Target, mouse Prolactin-3D1: SKPTAMVPTEDLYTRLAELLHNTFILAADVYREFDLDFFDKTWITDRTLPLCHTASIHTPENREEVHETKTEDLLKAMINVSISWKEPLKHLVSALTALPGASESMGKKAADIKGRNLVILEGLQTIYNRSQANIEENENFDYPAWSGLEELQSPNEDTHLFAVYNLCRCIKRDIHKIDSYIKVLRCRVVFQNEC

Starting design, a 70-residue minibinder: MDEELYEELFEEYGDDPDVRRFLYALERYAEQHGEEEADDVLDMLLDFLEDDDGSGFFSIDDLAQKIFNQ

Computed backbone of the complex, before any changes:
């Protein structure tokens, strides 16, 4: 593969936008597949939805807020989200791969998402570091710890399945958000806010 | 609750798990908080869906968290 450091910034935004869009489609597919298999069970419909572990990362929630947010701050938020998913995605892949009754497709798609998250993170960090000339590459990124492992490894089938469901829901939510942000950032660089 | 609007949203957007779960949670919400409150929430969902251009700048999931997890 081509070294990211040799790719012009404008091309990195284009590659990231394509990668994020396709990763969103993949995450939405996994979420939809799991939902179809398990949503009609009474225990799922009667449970309140927990917050995603990334909810504490401050991100814009509408078009106006995104447009008012500096490129550097959006990049930092996106990096924090991507980093925060490194560990949960490892466990999600294991859980979906091992889940009785789950299609082989879901585990493979989850593994694909995990690999794409690493590539996304590398691209975002490269763009961010280029915009931070003369600043330490190891910036202080504050991202929330994921505390869902106990529920995910629960011997109680309902607790386990609900934990898996929520990881699928939350990865789709978060990839969708950063896909939206990269489109705005690409527009700022490529079209100079003509969007 | 406006059952005609509910059914229209379910038919048009029910393939989206976030929307489907939102609508099911809304039925429970109506039982707990009353039909008028549920209609207000249904109208909020409609507003979000009509403004959605697929961008993802807003989240049905985040809306559900604010309404149903309080």
């Amino acid at each position: 593969s081509k070294p990211t450091a040799m790719v012009p910034t404008e091309d990195l935004y284009t590659r990231l936008a394509e990668l994020l869009h396709n990763t969103f489609i993949l995450a939405a597919d996994v979420y939809r597949e799991f939902d179809l298999d398990f949503f009609d069970k009474t225990w799922i419909t009667d449970r309140t939805l927990p917050l995603c572990h990334t909810a504490s990362i401050h991100t814009p929630e509408n078009r106006e807020e995104v447009h008012e947010t500096k490129t550097e701050d959006l990049l930092k938020a996106m990096i924090n989200v991507s980093i925060s998913w490194k560990e949960p995605l490892k466990h999600l892949v294991s859980a979906l791969t091992a889940l009785p009754g789950a299609s082989e497709s879901m585990g493979k798609k989850a593994a694909d998402i995990k690999g794409r998250n690493l590539v996304i993170l590398e691209g975002l960090q490269t763009i961010y570091n280029r915009s931070q000339a003369n600043i330490e590459e190891n910036e202080n990124f504050d991202y929330p710890a994921w505390s869902g492992l106990e529920e995910l490894q629960s011997p109680n089938e309902d607790t386990h399945l609900f934990a898996v469901y929520n990881l699928c829901r939350c990865i789709k939510r978060d990839i969708h958000k950063i896909d939206s942000y990269i489109k705005v950032l690409r527009c700022r660089v490529v079209f100079q806010n003509e969007c | 609750m406006d059952e005609e609007l509910y059914e229209e949203l379910f038919e048009e957007y029910g393939d989206d798990p976030d929307v489907r779960r939102f609508l099911y949670a809304l039925e429970r919400y109506a039982e707990q908080h009353g039909e008028e409150e549920a209609d207000d929430v249904l109208d909020m969902l409609l507003d979000f869906l009509e403004d959605d251009d697929g961008s993802g700048f807003f989240s049905i999931d985040d809306l559900a968290q604010k309404i149903f997890n309080q």

The site spanned helices and loops of the target. Binder helix 2 lay against target Tyr31, Asp35, Ile44 and Leu49, and a binder loop reached target Arg63, Val66, Ser180 and Val184. Binder helix 4 faced the target's basic Arg169, Arg173 and Lys177 and its loop around Pro50. Nothing was measured experimentally: all structures and binding effects were computed.

## Round 1: Ser55Asn + Phe57Ile + Asp62Gln

Binder Ser55 grazed target Arg63, and binder Phe57 rested on target Asn62, Arg63, Val66, Ser180 and Val184. Binder Asp62 formed salt bridges with target Arg173 and Lys177, close to the target's acidic Glu61. Introducing the three replacements left predicted affinity about unchanged, so the starting sequence remained the working design.

Asn55 hydrogen-bonded to target Arg63, Ile57 lost target Val184, and Gln62 shed both the salt bridges and the like-charge pairing. Gains and losses may have cancelled.

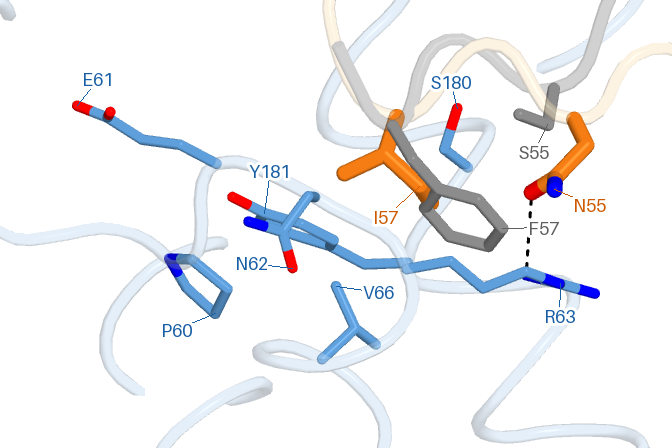
Phe57Ile and Ser55Asn near target Arg63, Val66 and Ser180, with old side chains gray, new ones orange and target residues blue. In every panel, a dashed line is a polar contact in that particular model; a bond that most other predictions lack is treated as absent in the text.

## Round 2: Arg28Lys

Arg28, on binder helix 2, only brushed target Asp46. From what the model said, Arg28Lys likely had little effect on binding, and it was not kept.

Lys28 formed a salt bridge with target Asp46 and a hydrogen bond to the backbone of target Thr45. These may have only repaid the cost of taking water from a charged group.

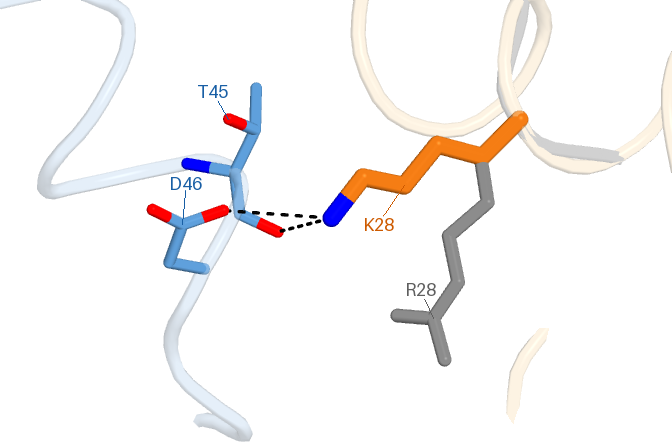
Arg28Lys beside target Thr45 and Asp46, with the old binder laid onto the new pose.

## Round 3: Arg28Val

The same arginine, hardly engaging target Asp46, became valine. For binding to the target, Arg28Val was predicted to be beneficial, and it entered the working design.

Val28 sat against target Thr45, and salt bridges appeared from binder Glu27 to target Lys41 and from binder Asp61 to target Arg173. A compact nonpolar group apparently suited this target loop better than a long, flexible cation.

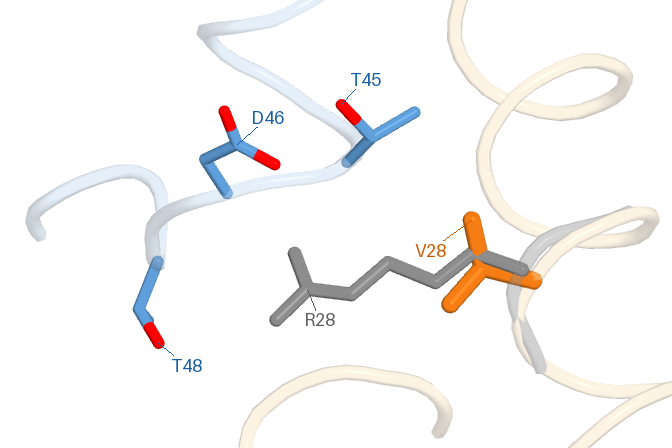
Arg28Val with target Thr45, Asp46 and Thr48.

## Round 4: Val28Arg + Asp43Arg + Ser55Asp

Binder Val28 touched target Thr45, while binder Asp43 (helix 3) and Ser55 had no stable partners. When these replacements were made together, predicted binding worsened, and they were dropped.

Arg28 hydrogen-bonded to the backbone of target Thr45, Arg43 stayed unpaired, and Asp55 engaged target Ser180 and Lys183. Binder Tyr24 lost target Phe39 and Lys41. Undoing the valine plausibly contributed, though this round did not isolate it.

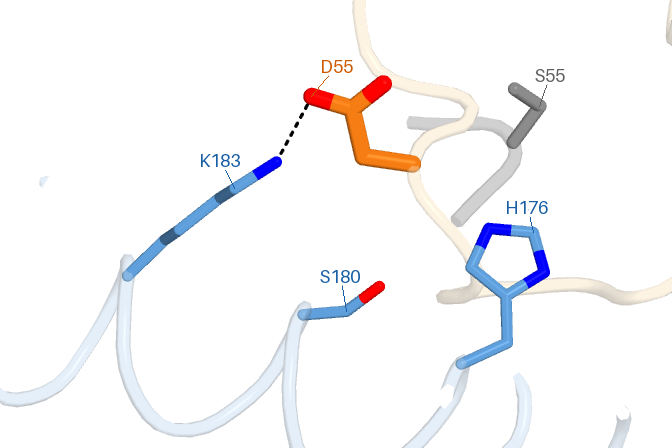
Ser55Asp near target His176, Ser180 and Lys183, with the old binder superimposed on the new pose.

## Round 5: Tyr24Phe

Tyr24, on binder helix 2, lay against target Phe39, Lys41 and Ile44. Introducing Tyr24Phe increased the binder's computed affinity, and the replacement was carried forward.

Phe24 retained target Phe39 and Lys41, and binder Asp53 gained a salt bridge with target Arg63. The tyrosine hydroxyl had made no hydrogen bond to the target, so removing it probably made the ring easier to bury.

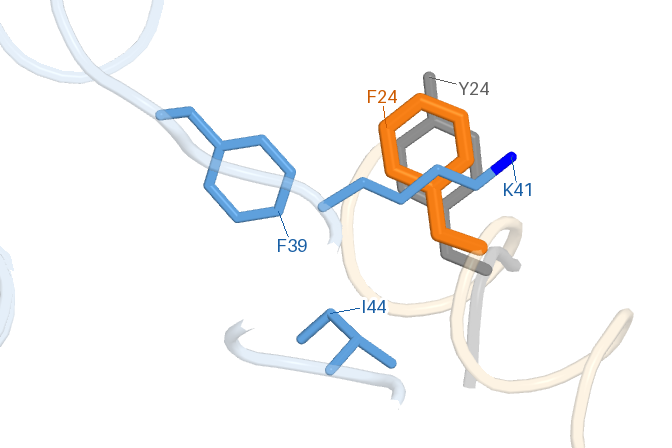
Tyr24Phe with target Phe39, Lys41 and Ile44.

## Round 6: Ser55His

In the binder loop, Ser55 skimmed target Arg63, His176 and Ser180. According to the model, Ser55His likely made little difference to binding, and serine stayed.

His55 only grazed target His176, and binder Gly56 lost its backbone hydrogen bond to target Ser180. This side chain seemed too peripheral to matter much.

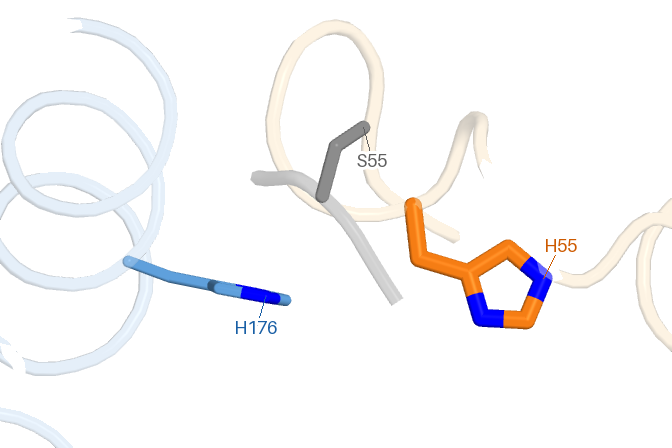
Ser55His near target His176, with the old binder laid onto the new pose.

## Round 7: Pro17Ile

Pro17, early in binder helix 2, nestled against target Tyr31, Arg32 and Asp35. For binding, Pro17Ile was predicted to be severely detrimental, and it was discarded.

The model could not place this binder reliably, so no contacts explained the result. One possibility was that isoleucine was too bulky for the spot.

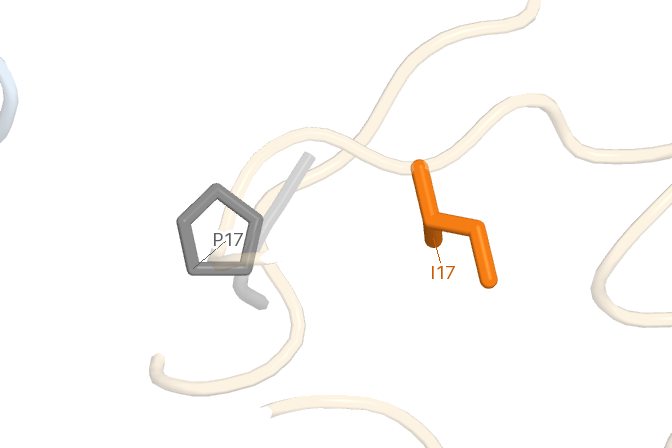
Pro17Ile, with the old binder superimposed on the new pose.

## Round 8: Glu27Ala

Glu27, on binder helix 2, formed a salt bridge with target Lys41. With Glu27Ala, computed binding worsened sharply, so glutamate was retained.

Ala27 had no lasting contact. Binder Phe24 left target Phe39 and Lys41, and binder Arg20 came close to that like-charged lysine. The salt bridge may therefore have also held the neighbouring packing in place.

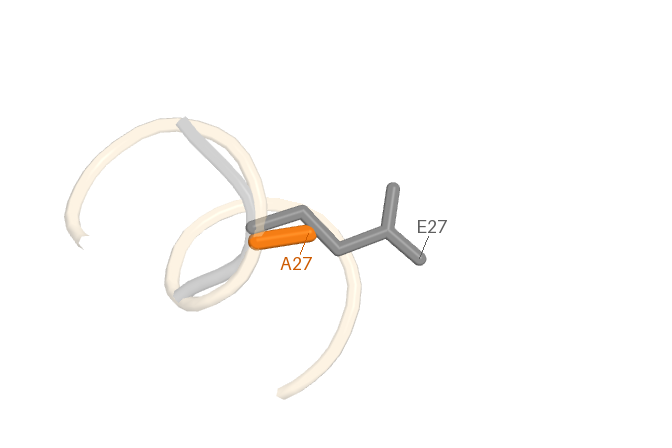
Glu27Ala, with the old binder laid onto the new pose.

## Round 9: Asn69Thr

Asn69, on binder helix 4, touched target Thr48 and hydrogen-bonded to the backbone of target Leu49. Introducing Asn69Thr decreased predicted affinity, and it was rejected.

Thr69 merely brushed target Thr48. Its hydroxyl probably could not reach the backbone as the longer amide had.

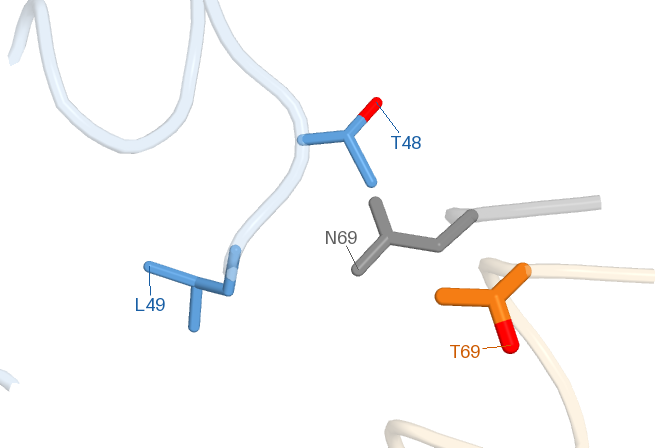
Asn69Thr with target Thr48 and Leu49.

## Round 10: Asp53Gln

Asp53, in the binder loop, paired with the charge of target Arg63. From what the model said, Asp53Gln likely had no real effect on binding, and aspartate stayed.

Gln53 leaned on the same arginine without a salt bridge, suggesting that this charge pair was dispensable.

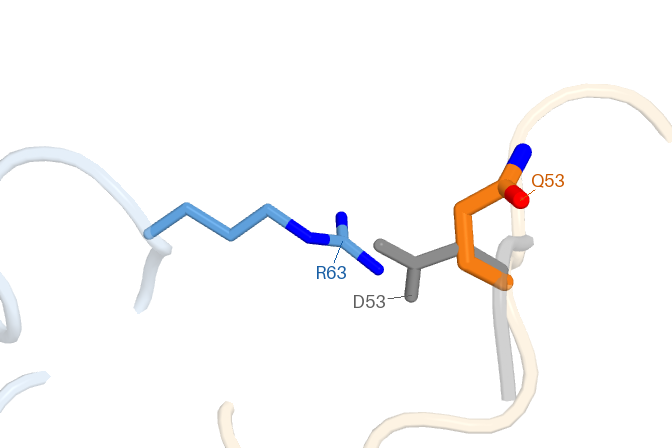
Asp53Gln beside target Arg63.

## Round 11: Phe58His

Phe58, also in the binder loop, rested on target Glu61. For modelled binding, Phe58His was about neutral, and it was not adopted.

His58 scarcely reached that glutamate. A phenyl ring against an acidic side chain had presumably contributed little.

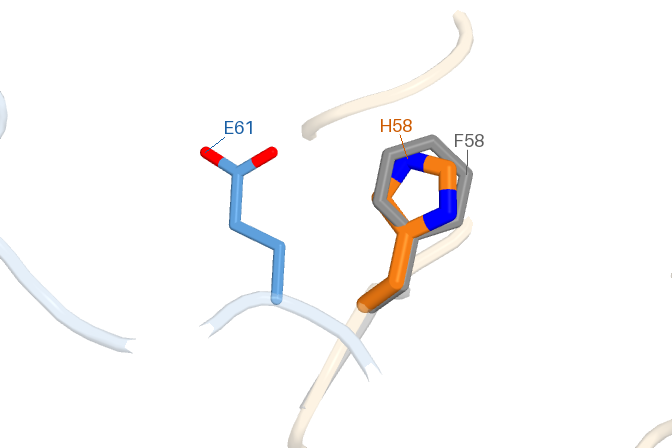
Phe58His beside target Glu61.

## Round 12: Asp61Glu

Asp61, on binder helix 4, lay against target Arg169 in a salt bridge. With Asp61Glu, predicted binding held, and the working design was unchanged.

Binder Glu61 preserved the bridge and also touched target Arg173. The flexible arginine seemed able to meet an acid of either length.

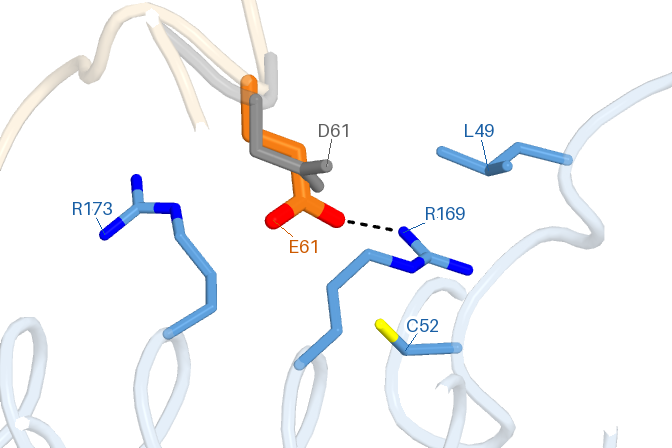
Asp61Glu with target Leu49, Cys52, Arg169 and Arg173.

## Round 13: Gln65Asn

Gln65, on binder helix 4, hydrogen-bonded to the backbone of target Leu49 and Pro50 and touched target Leu51. Introducing Gln65Asn lowered computed affinity, so glutamine remained.

Asn65 lost the hydrogen bonds and only skimmed target Leu51. Being a methylene shorter, it probably left its amide too far from the target backbone.

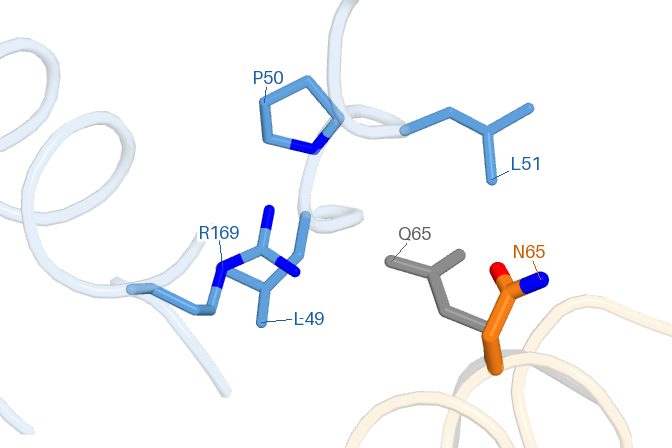
Gln65Asn with target Leu49, Pro50 and Leu51.

## Round 14: Pro17Val

Binder Pro17 still contacted target Tyr31, Arg32 and Asp35. By the model's account, Pro17Val likely left binding much the same, and proline was kept.

Val17 held on to target Tyr31 and Asp35. Since valine is one carbon smaller than isoleucine, this pointed to a size limit more than a need for the proline ring.

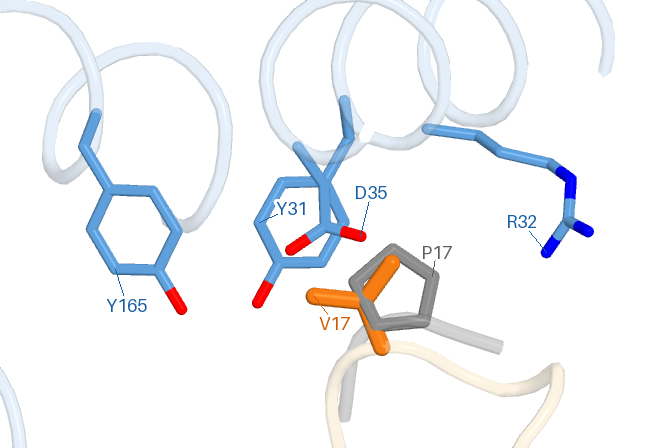
Pro17Val with target Tyr31, Arg32 and Asp35.

## Round 15: Asp62Glu

In the working design, Asp62 on helix 4 bridged to target Arg173. For predicted binding, Asp62Glu was strongly detrimental, and it was dropped.

Glu62 paired with target Arg173 and Lys177 but also approached target Glu61, while binder Phe24 and Phe57 each lost some packing. The longer acid may have brought more repulsion and disturbed the fit, although the contacts did not fully explain so large a loss.

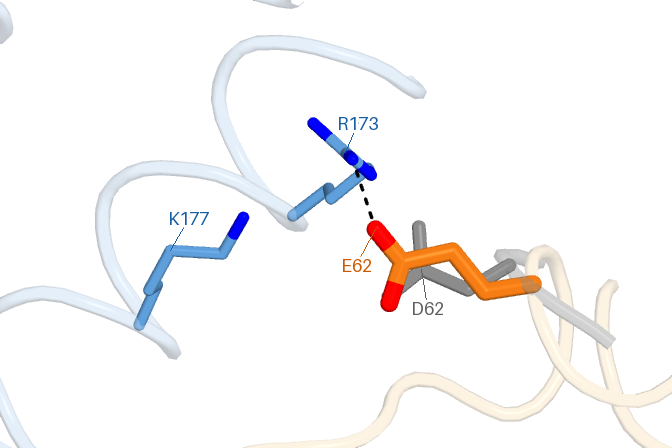
Asp62Glu with target Arg173 and Lys177.

## Round 16: Ala25Leu + Glu37Ala + Gln65Val

Binder Ala25 grazed target Ile44, binder Glu37 (helix 3) had no stable contact, and binder Gln65 bonded to the backbone of target Leu49 and Pro50. Under these replacements, modelled binding worsened, and none was kept.

Leu25 settled on target Ile44, and Ala37 remained unengaged. Val65 touched target Leu51 but had no amide for hydrogen bonding. That loss was a likely cause given round 13, though the effects were not separated.

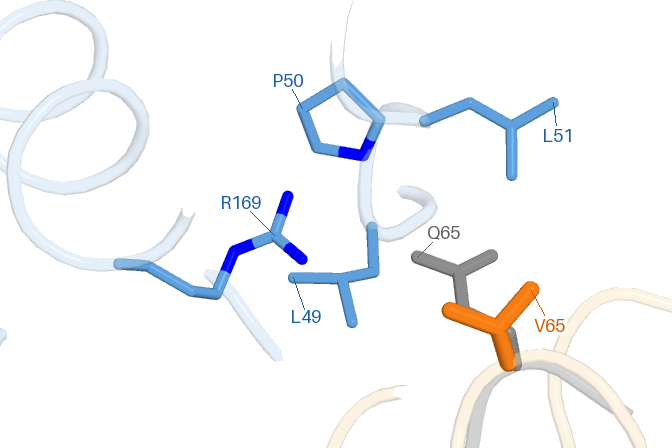
Gln65Val with target Leu49, Pro50 and Leu51.

## Round 17: Phe57Arg

Binder Phe57 was surrounded by target Glu61, Asn62, Arg63, Val66, Ser180, Tyr181 and Val184, with its backbone bonded to target Lys177. Introducing Phe57Arg greatly decreased predicted affinity, and phenylalanine stayed.

Arg57 made only glancing contact with target Glu61, Arg63 and Ser180, and the bridge from binder Glu27 to target Lys41 vanished. A charged chain was probably a poor substitute for a ring in this partly nonpolar pocket.

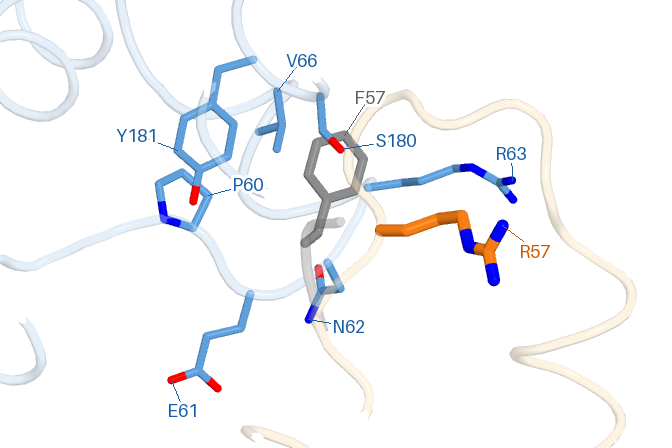
Phe57Arg with target Glu61, Arg63, Val66, Ser180 and Tyr181.

## Round 18: Phe24Met

Binder Phe24 lay on target Phe39 and Lys41. From what the model said, Phe24Met likely diminished binding greatly, and it was rejected.

The binder shifted, Met24 met target Thr45 instead, and the salt bridges to target Lys41 and Arg63 broke. Both tyrosine and phenylalanine had reached target Phe39, so a flat, rigid ring probably helped seat the helix.

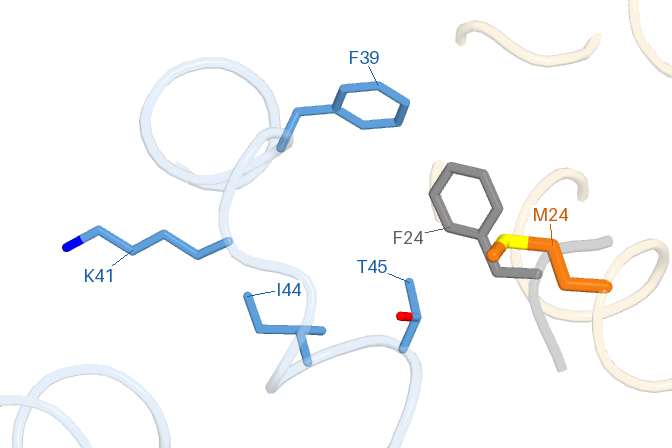
Phe24Met with target Phe39, Lys41, Ile44 and Thr45.

## Round 19: Arg21Leu + Asp43Tyr + Phe58Val

Arg21, on binder helix 2, touched target Ile44 and Leu49 and hydrogen-bonded to target Tyr165, near the like-charged target Arg169. Binder Asp43 had no stable partner, and binder Phe58 rested on target Glu61. For binding, the combination was predicted to be beneficial, and all three replacements joined the working design.

Leu21 fitted among target Phe39, Ile44, Leu49 and Tyr165, whereas Tyr43 made no lasting contact and Val58 only brushed target Glu61. Binder Ala25 gained target Leu49, and binder Val28 gained target Ile44. Exchanging a repelled charge for a nonpolar group in a hydrophobic patch was a plausible reason, but no variant tested Leu21 alone.

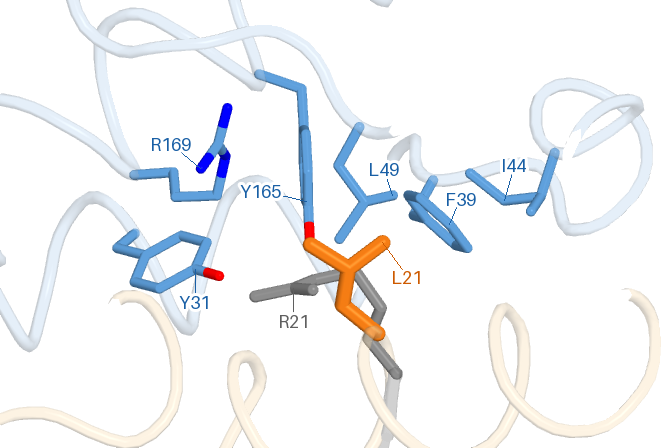
Arg21Leu with target Phe39, Ile44, Leu49, Tyr165 and Arg169.

## The final design

The best design combined Arg21Leu + Tyr24Phe + Arg28Val + Asp43Tyr + Phe58Val. It was predicted to bind far better than the start, with a confidently modelled interface.

Final sequence: MDEELYEELFEEYGDDPDVRLFLFALEVYAEQHGEEEADDVLYMLLDFLEDDDGSGFVSIDDLAQKIFNQ

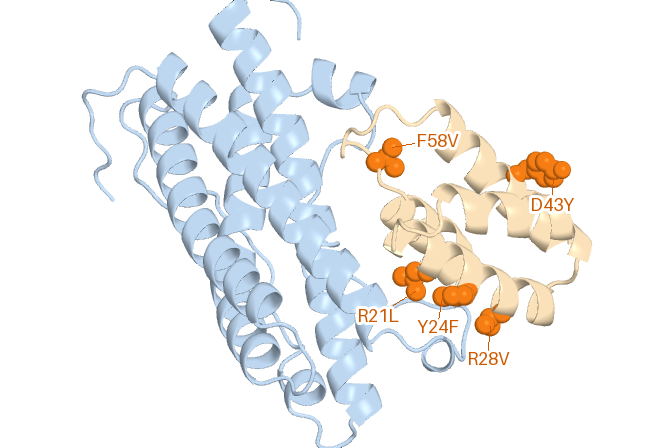
The whole final complex, with the target pale blue, the binder pale orange and side chains that differ from the start as orange spheres.

## What the target wanted

On binder helix 2, the predictions favored a largely nonpolar face against the target loop from Phe39 to Leu49: phenylalanine at 24, valine at 28 and, less certainly, leucine at 21. They also favored compact proline or valine at binder position 17, and glutamate at 27 to pair with target Lys41.

In the binder loop they favored Phe57 as the anchor, while positions 53, 55 and 58 tolerated change. On binder helix 4 they favored either acid at 61 and aspartate over glutamate at 62, facing the target's basic patch, with binder Gln65 and Asn69 supplying amides that reached the target backbone.

The binder changes to avoid, by these predictions, were isoleucine at 17, losing the ring at 24 or 57, removing the acid at 27, lengthening the acid at 62, and shortening the side chains at 65 or 69.